Designing a nanobody against a DUF4253 domain-containing protein

The surface this nanobody covered was a patch of strands and loops on a DUF4253 domain-containing protein from Gammaproteobacteria, where aromatic and aliphatic side chains lay beside a loop rich in charged residues. All structures and changes in binding described here were predicted by computation, and none was measured.

Target sequence: MGLDISFVACPRDDITEAGAFRKVNALLQWVNNNVMAVANCAYIPISKEDLEKLQGTLNQLTTDNCQELFPTQEGFFYGSTEYDEHYWEDVADVKAWVDETLAHFEFEENILFFSAWW

Starting nanobody: QVQLQESGGGLVQAGGSLRLSCTTSGRSFKIIQLSWFRQAPGEEREFVGAINWLGGSTYYADSVKGRFTISRDNAKNTFYLQMNSLKTEDTAVYYCAAFAVDVDGPVLEYFYYWGQGTQVTVSS

Backbone model:
Amino acid sequence: MGLDISFVACPRDDITEAGAFRKVNALLQWVNNNVMAVANCAYIPISKEDLEKLQGTLNQLTTDNCQELFPTQEGFFYGSTEYDEHYWEDVADVKAWVDETLAHFEFEENILFFSAWW
Amino acid sequence: QVQLQESGGGLVQAGGSLRLSCTTSGRSFKIIQLSWFRQAPGEEREFVGAINWLGGSTYYADSVKGRFTISRDNAKNTFYLQMNSLKTEDTAVYYCAAFAVDVDGPVLEYFYYWGQGTQVTVSS
């Protein structure tokens, strides 16, 4: 049991999973605050501009500003709210995925969706 | 536009089982997620469970976990809710729903579609 995050790509020809993360509650909070209020199990469209903003946020994170720019979120099943080595591993994983997606995903031909289950 | 039709509702004794079906039809849409919801008289519609198109991952509300199972048969454009160990609290109108993307136009659009519902009544 826990927070599952999925990015789903819907190209005209196929539907694919574009990314997946577990218990990265700061990412859930970021989408909720910067894109659209997130309801459990609901799909939220993610624009290229949304990902560019996320990339910018992740690129400037430091131990001094992370609680302001990419805060964790409390929830019974959301995982830890500590800004420890696991938080920074999650940040690195999300950043790597965002960088790859911005480089290769064709937003003009596809819709990218965010979905979370908790 | 996606069309959804539920079937399989009825009267069943507590502890019994029932299988609901939802048949999908339509063209120029890609279904991303299929879901079951339920609504008892005087209550708000409640999420029951879902199956994602990719990988067939299933998710269930806590109130039905371990008792209900969602599956699909892509050859028949049908997905199912197998309800076991039914309780009187499970009495409701059950709706299937689809989250789908319209791929026919120059701009991809997305919508939620609902069936008309099927009554399930669990007697003690």

Numbering runs sequentially along each chain and follows no antibody scheme. At the start, the binder's CDR1 and CDR3 shared the target's Tyr43 and Phe113 and the loop around its Arg12, while CDR2 reached target Ile15, Thr16, Glu17 and Trp117. Every mutation was made in the binder, and each trial was built on and compared with the best design so far, the incumbent.

Trial 1 changed valine 103 to glutamate in CDR3, and predicted affinity decreased. Val103 had hydrogen bonded to target Arg12 through its backbone. An acid beside an arginine looks attractive, but the variant could not be placed reliably on the target, so there was no evidence of a salt bridge.

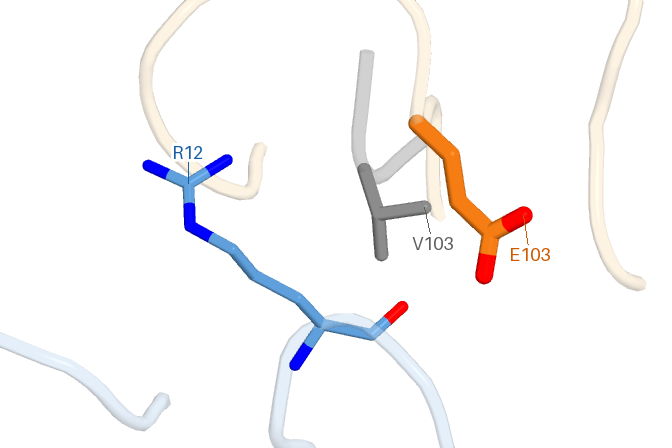
Valine 103 to glutamate beside target Arg12, with the old side chain in gray, the new one in orange and the target in blue. The close-ups each come from a single predicted structure, whose polar contacts are dashed; some don't hold up in repeat predictions, and the text doesn't count them.

Trial 2, glutamate 109 to proline in CDR3, was inferior by the score. The binder's Glu109 had only grazed target Ile111, and the variant's position was uncertain, so contacts explained little. Proline restricts the backbone and removes an amide hydrogen, which may have disturbed the loop.

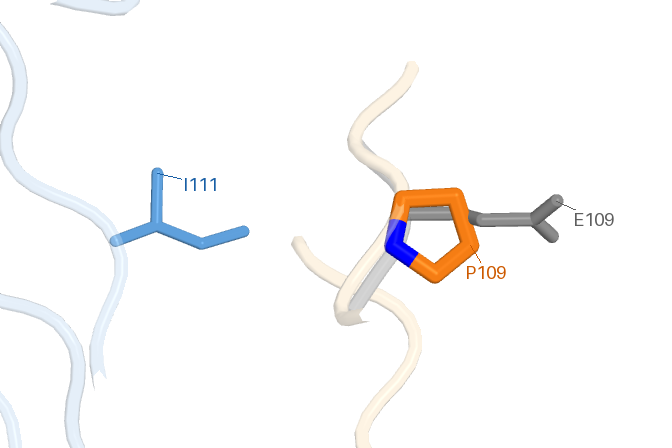
Glutamate 109 to proline near target Ile111.

Trial 3 combined lysine 30 to valine in CDR1 with valine 107 to glutamate and leucine 108 to threonine in CDR3. The modelled interface deteriorated. Lys30 had hydrogen bonded to the backbone of target Pro11, Arg12 and Asp13, Val107 had brushed Arg12, and Leu108 had rested against target Arg12, Asn110 and Ile111. Valine's side chain cannot make those hydrogen bonds, and threonine offers less nonpolar surface than leucine, but no dependable structure emerged and the blame could not be divided.

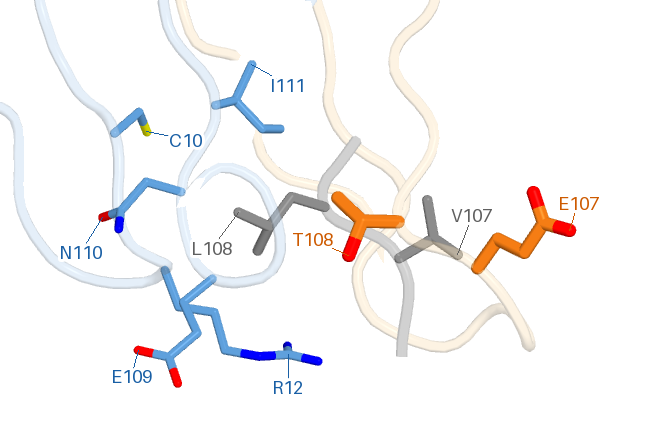
Leucine 108 to threonine and valine 107 to glutamate, with target Arg12, Asn110 and Ile111.

Trial 4 took leucine 108 to tyrosine alone, and predicted affinity fell. The new contacts could not be established. Possibly the space between target Arg12, Asn110 and Ile111 suited a compact aliphatic side chain better than a long, flat phenol.

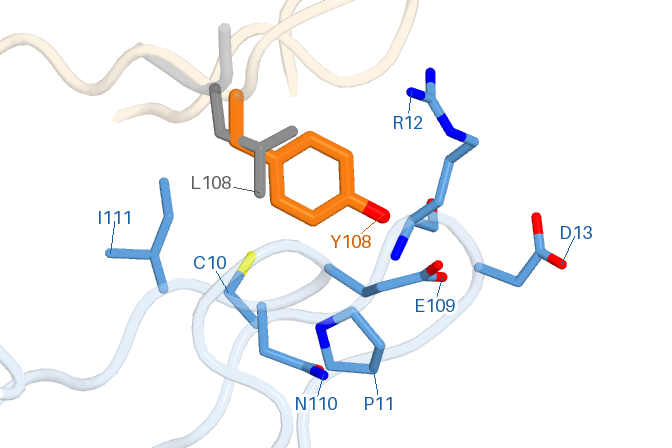
Leucine 108 to tyrosine among target Arg12, Asn110 and Ile111.

In trial 5, lysine 30 to glutamate proved inferior by the score. Besides its hydrogen bonds, the lysine had lain against target Asp13 and Ile15. The variant had no trustworthy placement, but a carboxylate cannot donate to backbone carbonyls and would probably be repelled by target Asp13 and Asp14.

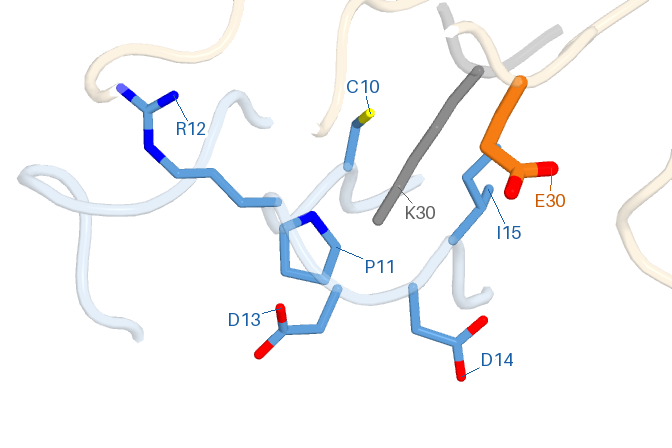
Lysine 30 to glutamate, overlaid on the earlier design's pose, with target Cys10 through Ile15.

Trial 6 changed tyrosine 110 to isoleucine in CDR3, and the modelled interface deteriorated. The tyrosine had leaned on target Pro45 and Phe113, both good partners for an aromatic ring. Isoleucine may have lacked the reach to cover them, although its own contacts remained unresolved.

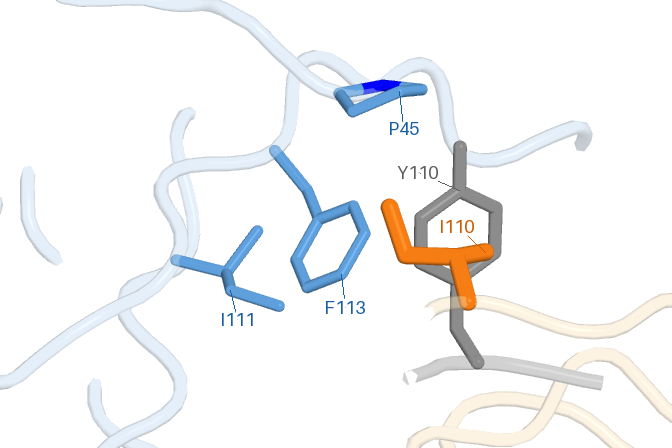
Tyrosine 110 to isoleucine, with target Pro45, Ile111 and Phe113.

With leucine 108 to arginine in trial 7, predicted affinity decreased. The complex was too uncertain to read, but the mutation put a positive charge where leucine had touched target Arg12 and the nonpolar Ile111. Together with the tyrosine result, this suggested a preference for a moderately sized hydrophobic residue. The starting design remained the incumbent.

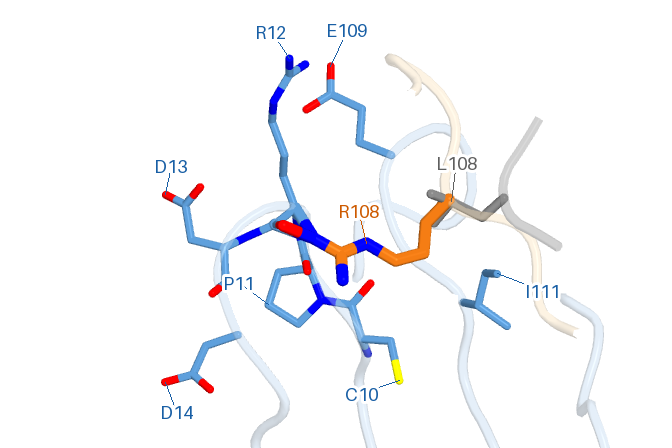
Leucine 108 to arginine near target Arg12, Glu109 and Ile111.

Trial 8, isoleucine 32 to leucine in CDR1, was superior by the score. Leu32 kept the contacts with target Tyr43 and Phe113 and also reached target Ile15. The two side chains are isomers, so the gain probably came from shape: moving the branch one carbon outward seemed to fill this hydrophobic spot more fully. This variant became the incumbent.

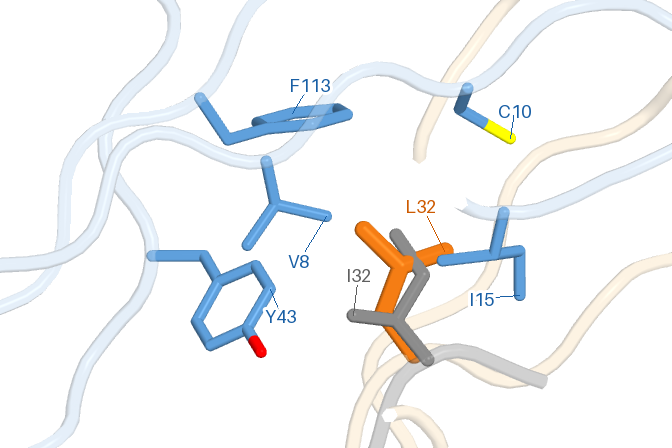
Isoleucine 32 to leucine among target Ile15, Tyr43 and Phe113.

Trial 9 brought together lysine 30 to arginine and isoleucine 31 to tryptophan in CDR1, and leucine 54 to valine in CDR2. Predicted affinity decreased sharply. In the incumbent, Lys30 lay along target Asp13, Asp14 and Ile15, Ile31 just reached Ile15, and Leu54 covered target Ile15, Thr16 and Glu17. Added bulk in CDR1 and shorter reach in CDR2 could both have spoiled the fit around Ile15, but there was no reliable arrangement to inspect and no mutation was isolated.

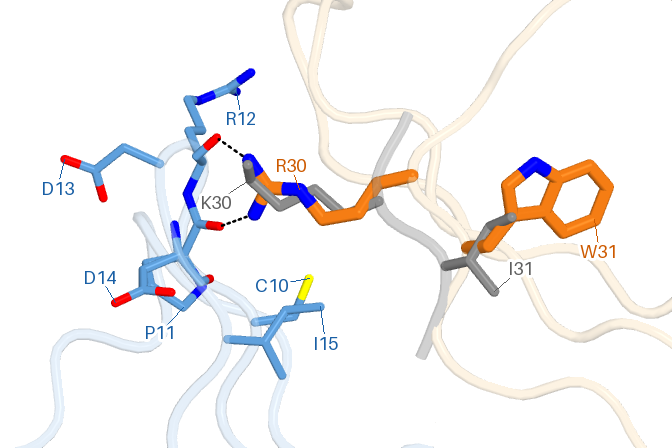
Lysine 30 to arginine and isoleucine 31 to tryptophan, with target Cys10 through Ile15.

Trial 10 combined lysine 30 to isoleucine with two CDR2 mutations, tryptophan 53 to glutamine and tyrosine 59 to serine, and the modelled interface improved. Ile30 retained target Asp13 and Asp14, gave up Ile15, and picked up Cys10 and Arg12. Gln53 only skimmed target Ile15, where the tryptophan had packed, while Ser59 kept target Trp117 and added Cys41. Elsewhere, binder Asn52 met target Trp117 and binder Leu54 met target Val8. Removing two large rings may have let CDR2 settle closer, but the credit belonged to the set, and all three mutations were carried forward.

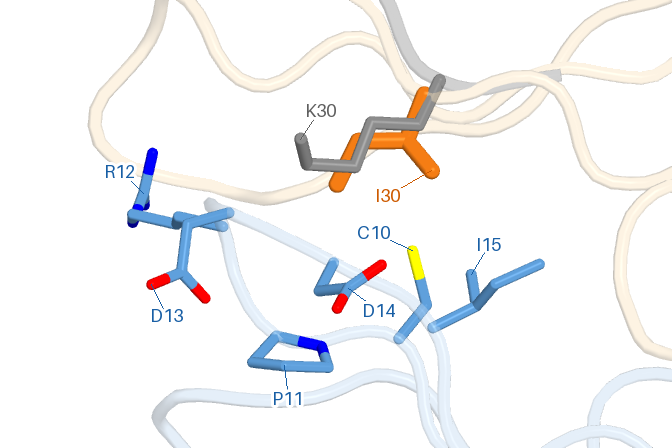
Lysine 30 to isoleucine beside target Cys10, Arg12, Asp13 and Asp14.

Trial 11 changed leucine 54 to arginine and was inferior by the score. Leucine had spanned target Val8, Ile15, Thr16 and Glu17, whereas arginine held only Ile15 and formed no salt bridge with Glu17. Close nonpolar packing apparently mattered more here than an opposite charge nearby.

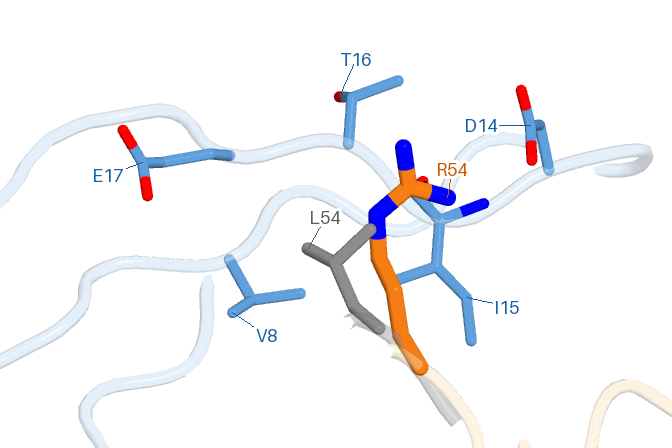
Leucine 54 to arginine, with target Val8, Ile15, Thr16 and Glu17.

In trial 12, phenylalanine 99 to isoleucine in CDR3 decreased predicted affinity. The ring had bridged target Tyr43 and Phe113, but isoleucine reached only Tyr43, and binder Ser59 also parted from target Cys41. The smaller side chain seemed unable to span the aromatic pair.

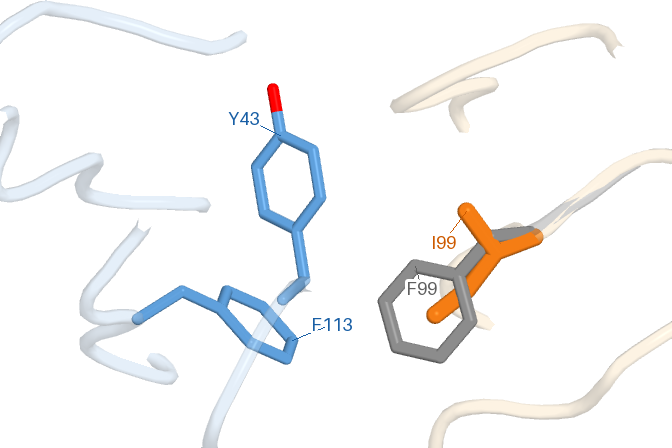
Phenylalanine 99 to isoleucine, with target Tyr43 and Phe113.

Trial 13 took isoleucine 30 to leucine, and the modelled interface deteriorated. Locally, the side chain traded target Arg12 for Ile15. Farther away, binder Asn52, Leu54 and Ser59 lost their packing with target Tyr43, Val8 and Cys41, respectively, which hinted at a shift in how CDR2 sat. The same isomer swap had helped at position 32, so the preferred branching depended on the site.

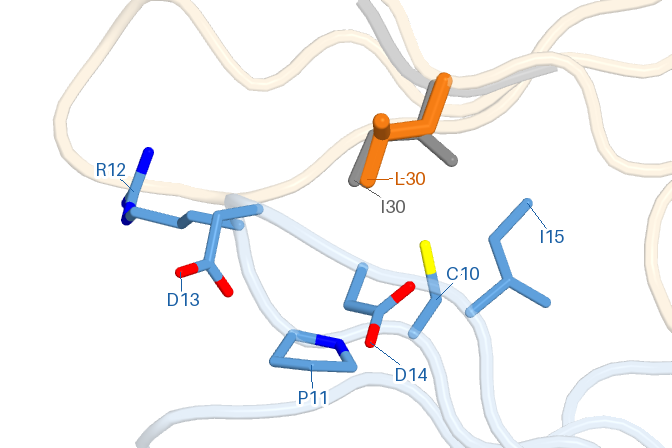
Isoleucine 30 to leucine along target Cys10 through Ile15.

Trial 14 joined isoleucine 30 to tyrosine with glycine 105 to glutamine and proline 106 to lysine, the latter two in CDR3. It was inferior by the score. Tyr30 hydrogen bonded to the backbone of target Cys10, Pro11 and Asp14 but no longer packed against Arg12, while both CDR3 positions kept their backbone bonds to that arginine. Binder Leu32, Leu108 and Tyr110 gained contacts, whereas binder Leu54, Ser59 and Val101 lost target Val8, Cys41 and Phe113, respectively. This mixed picture did not identify a cause. Replacing glycine and proline may have carried a conformational cost, and the new hydrogen bonds were evidently not enough.

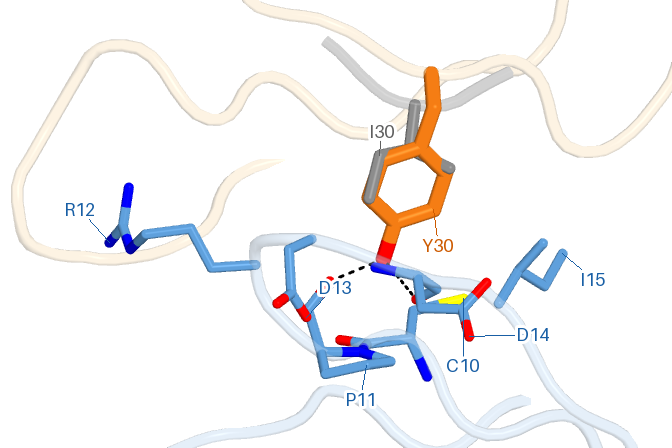
Isoleucine 30 to tyrosine, with target Cys10, Pro11, Asp14 and Ile15.

Trial 15 changed glutamine 33 to methionine in CDR1, and predicted affinity increased. Glutamine had touched target Tyr43 and hydrogen bonded to the backbone of target Cys41. Methionine gave up that bond and lay against both Tyr43 and target Trp117. Binder Ala50 gained Cys41 and Trp117, and binder Tyr110 gained target Ile111, although binder Asn52 and Ser59 lost their packing with Tyr43 and Cys41, respectively. A flexible thioether sits well between aromatic rings, which plausibly outweighed the lost bond. Met33 joined the incumbent.

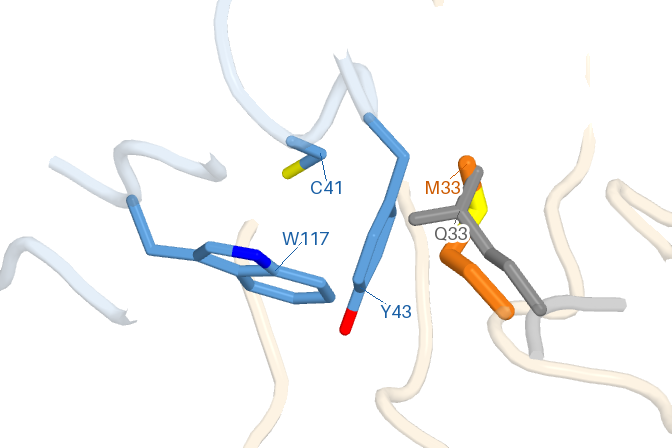
Glutamine 33 to methionine among target Cys41, Tyr43 and Trp117.

In trial 16, phenylalanine 99 to leucine, the modelled interface deteriorated. Like isoleucine, leucine kept target Tyr43 and lost Phe113. Binder Met33 gained target Cys41 as Ala50 lost it, and binder Val101 and Tyr110 both came away from target Ile111. Two aliphatic replacements losing the same partner strengthened the case for a ring here.

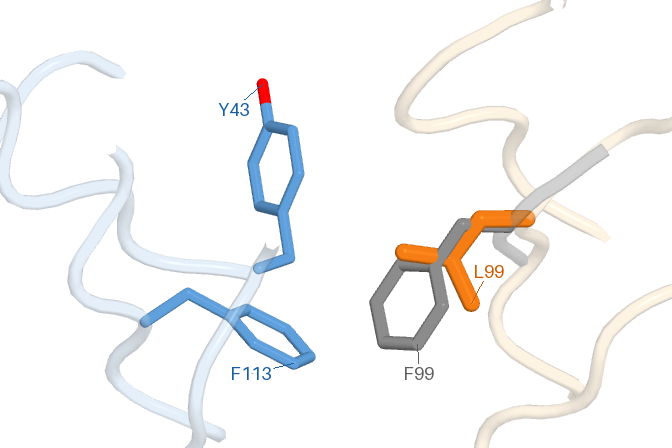
Phenylalanine 99 to leucine beside target Tyr43 and Phe113.

Trial 17 combined serine 57 to asparagine in CDR2 with proline 106 to aspartate and tyrosine 110 to alanine, and predicted affinity decreased. Asn57 made fuller contact with target Trp117, and Asp106 preserved the backbone bond to target Arg12. Ala110 kept target Phe113 but lost Pro45 and Ile111. Binder Met33 and Asn52 gained target Cys41 and Tyr43, respectively, but Met33 lost Trp117 and binder Ala50 lost both Cys41 and Trp117. Removal of the tyrosine ring was a likely contributor, given trial 6, though it was not isolated here.

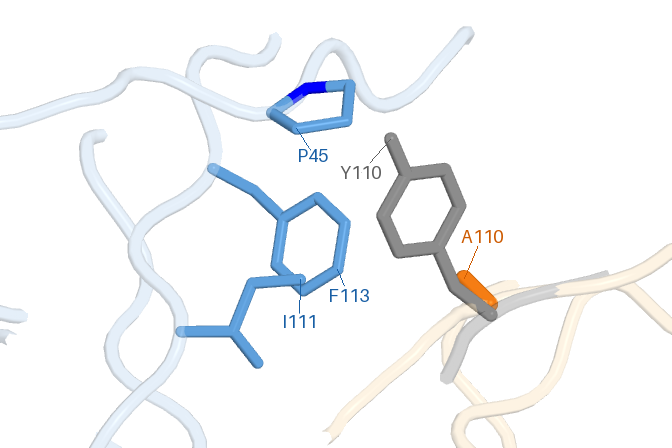
Tyrosine 110 to alanine, with target Pro45, Ile111 and Phe113.

The best design overall was the incumbent from trial 15, carrying Ile30, Leu32, Met33, Gln53 and Ser59. It was far superior to the starting nanobody by the score, and its interface was predicted with moderate confidence.

Final nanobody: QVQLQESGGGLVQAGGSLRLSCTTSGRSFIILMLSWFRQAPGEEREFVGAINQLGGSTSYADSVKGRFTISRDNAKNTFYLQMNSLKTEDTAVYYCAAFAVDVDGPVLEYFYYWGQGTQVTVSS

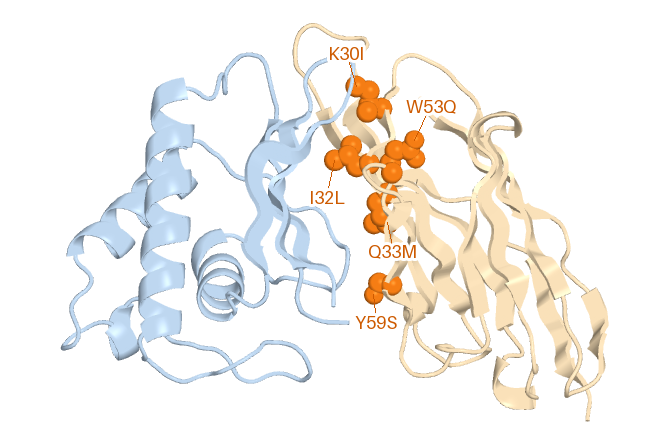
The whole final complex, with the target in pale blue, the binder in pale orange and the side chains that differ from the start as orange spheres.

For this target, the predictions favored well-fitted hydrophobic packing around its Tyr43, Phe113 and Trp117. On the binder, that meant leucine at 32, methionine at 33 and aromatic rings at 99 and 110, supported by Ala50 and Val101. At the edges, they favored medium aliphatic side chains: isoleucine at 30 against the charged loop, leucine at 54 over target Ile15 through Glu17, and leucine at 108 beside target Arg12 and Ile111.

The modelled polar anchors were backbone hydrogen bonds from binder positions 103, 105 and 106 to target Arg12, a bond from binder Asn52 to target Tyr43, and bonds from binder Ser59 to target Asn40 and the backbone of Trp118. Smaller polar residues at 53 and 59 were favored only as part of a group. The predictions argued against replacing the rings at 99 and 110 with aliphatic side chains, putting tyrosine at 108 or proline at 109, and introducing glutamate at 30 or 103 or arginine at 54 or 108, even where an opposite charge lay close by.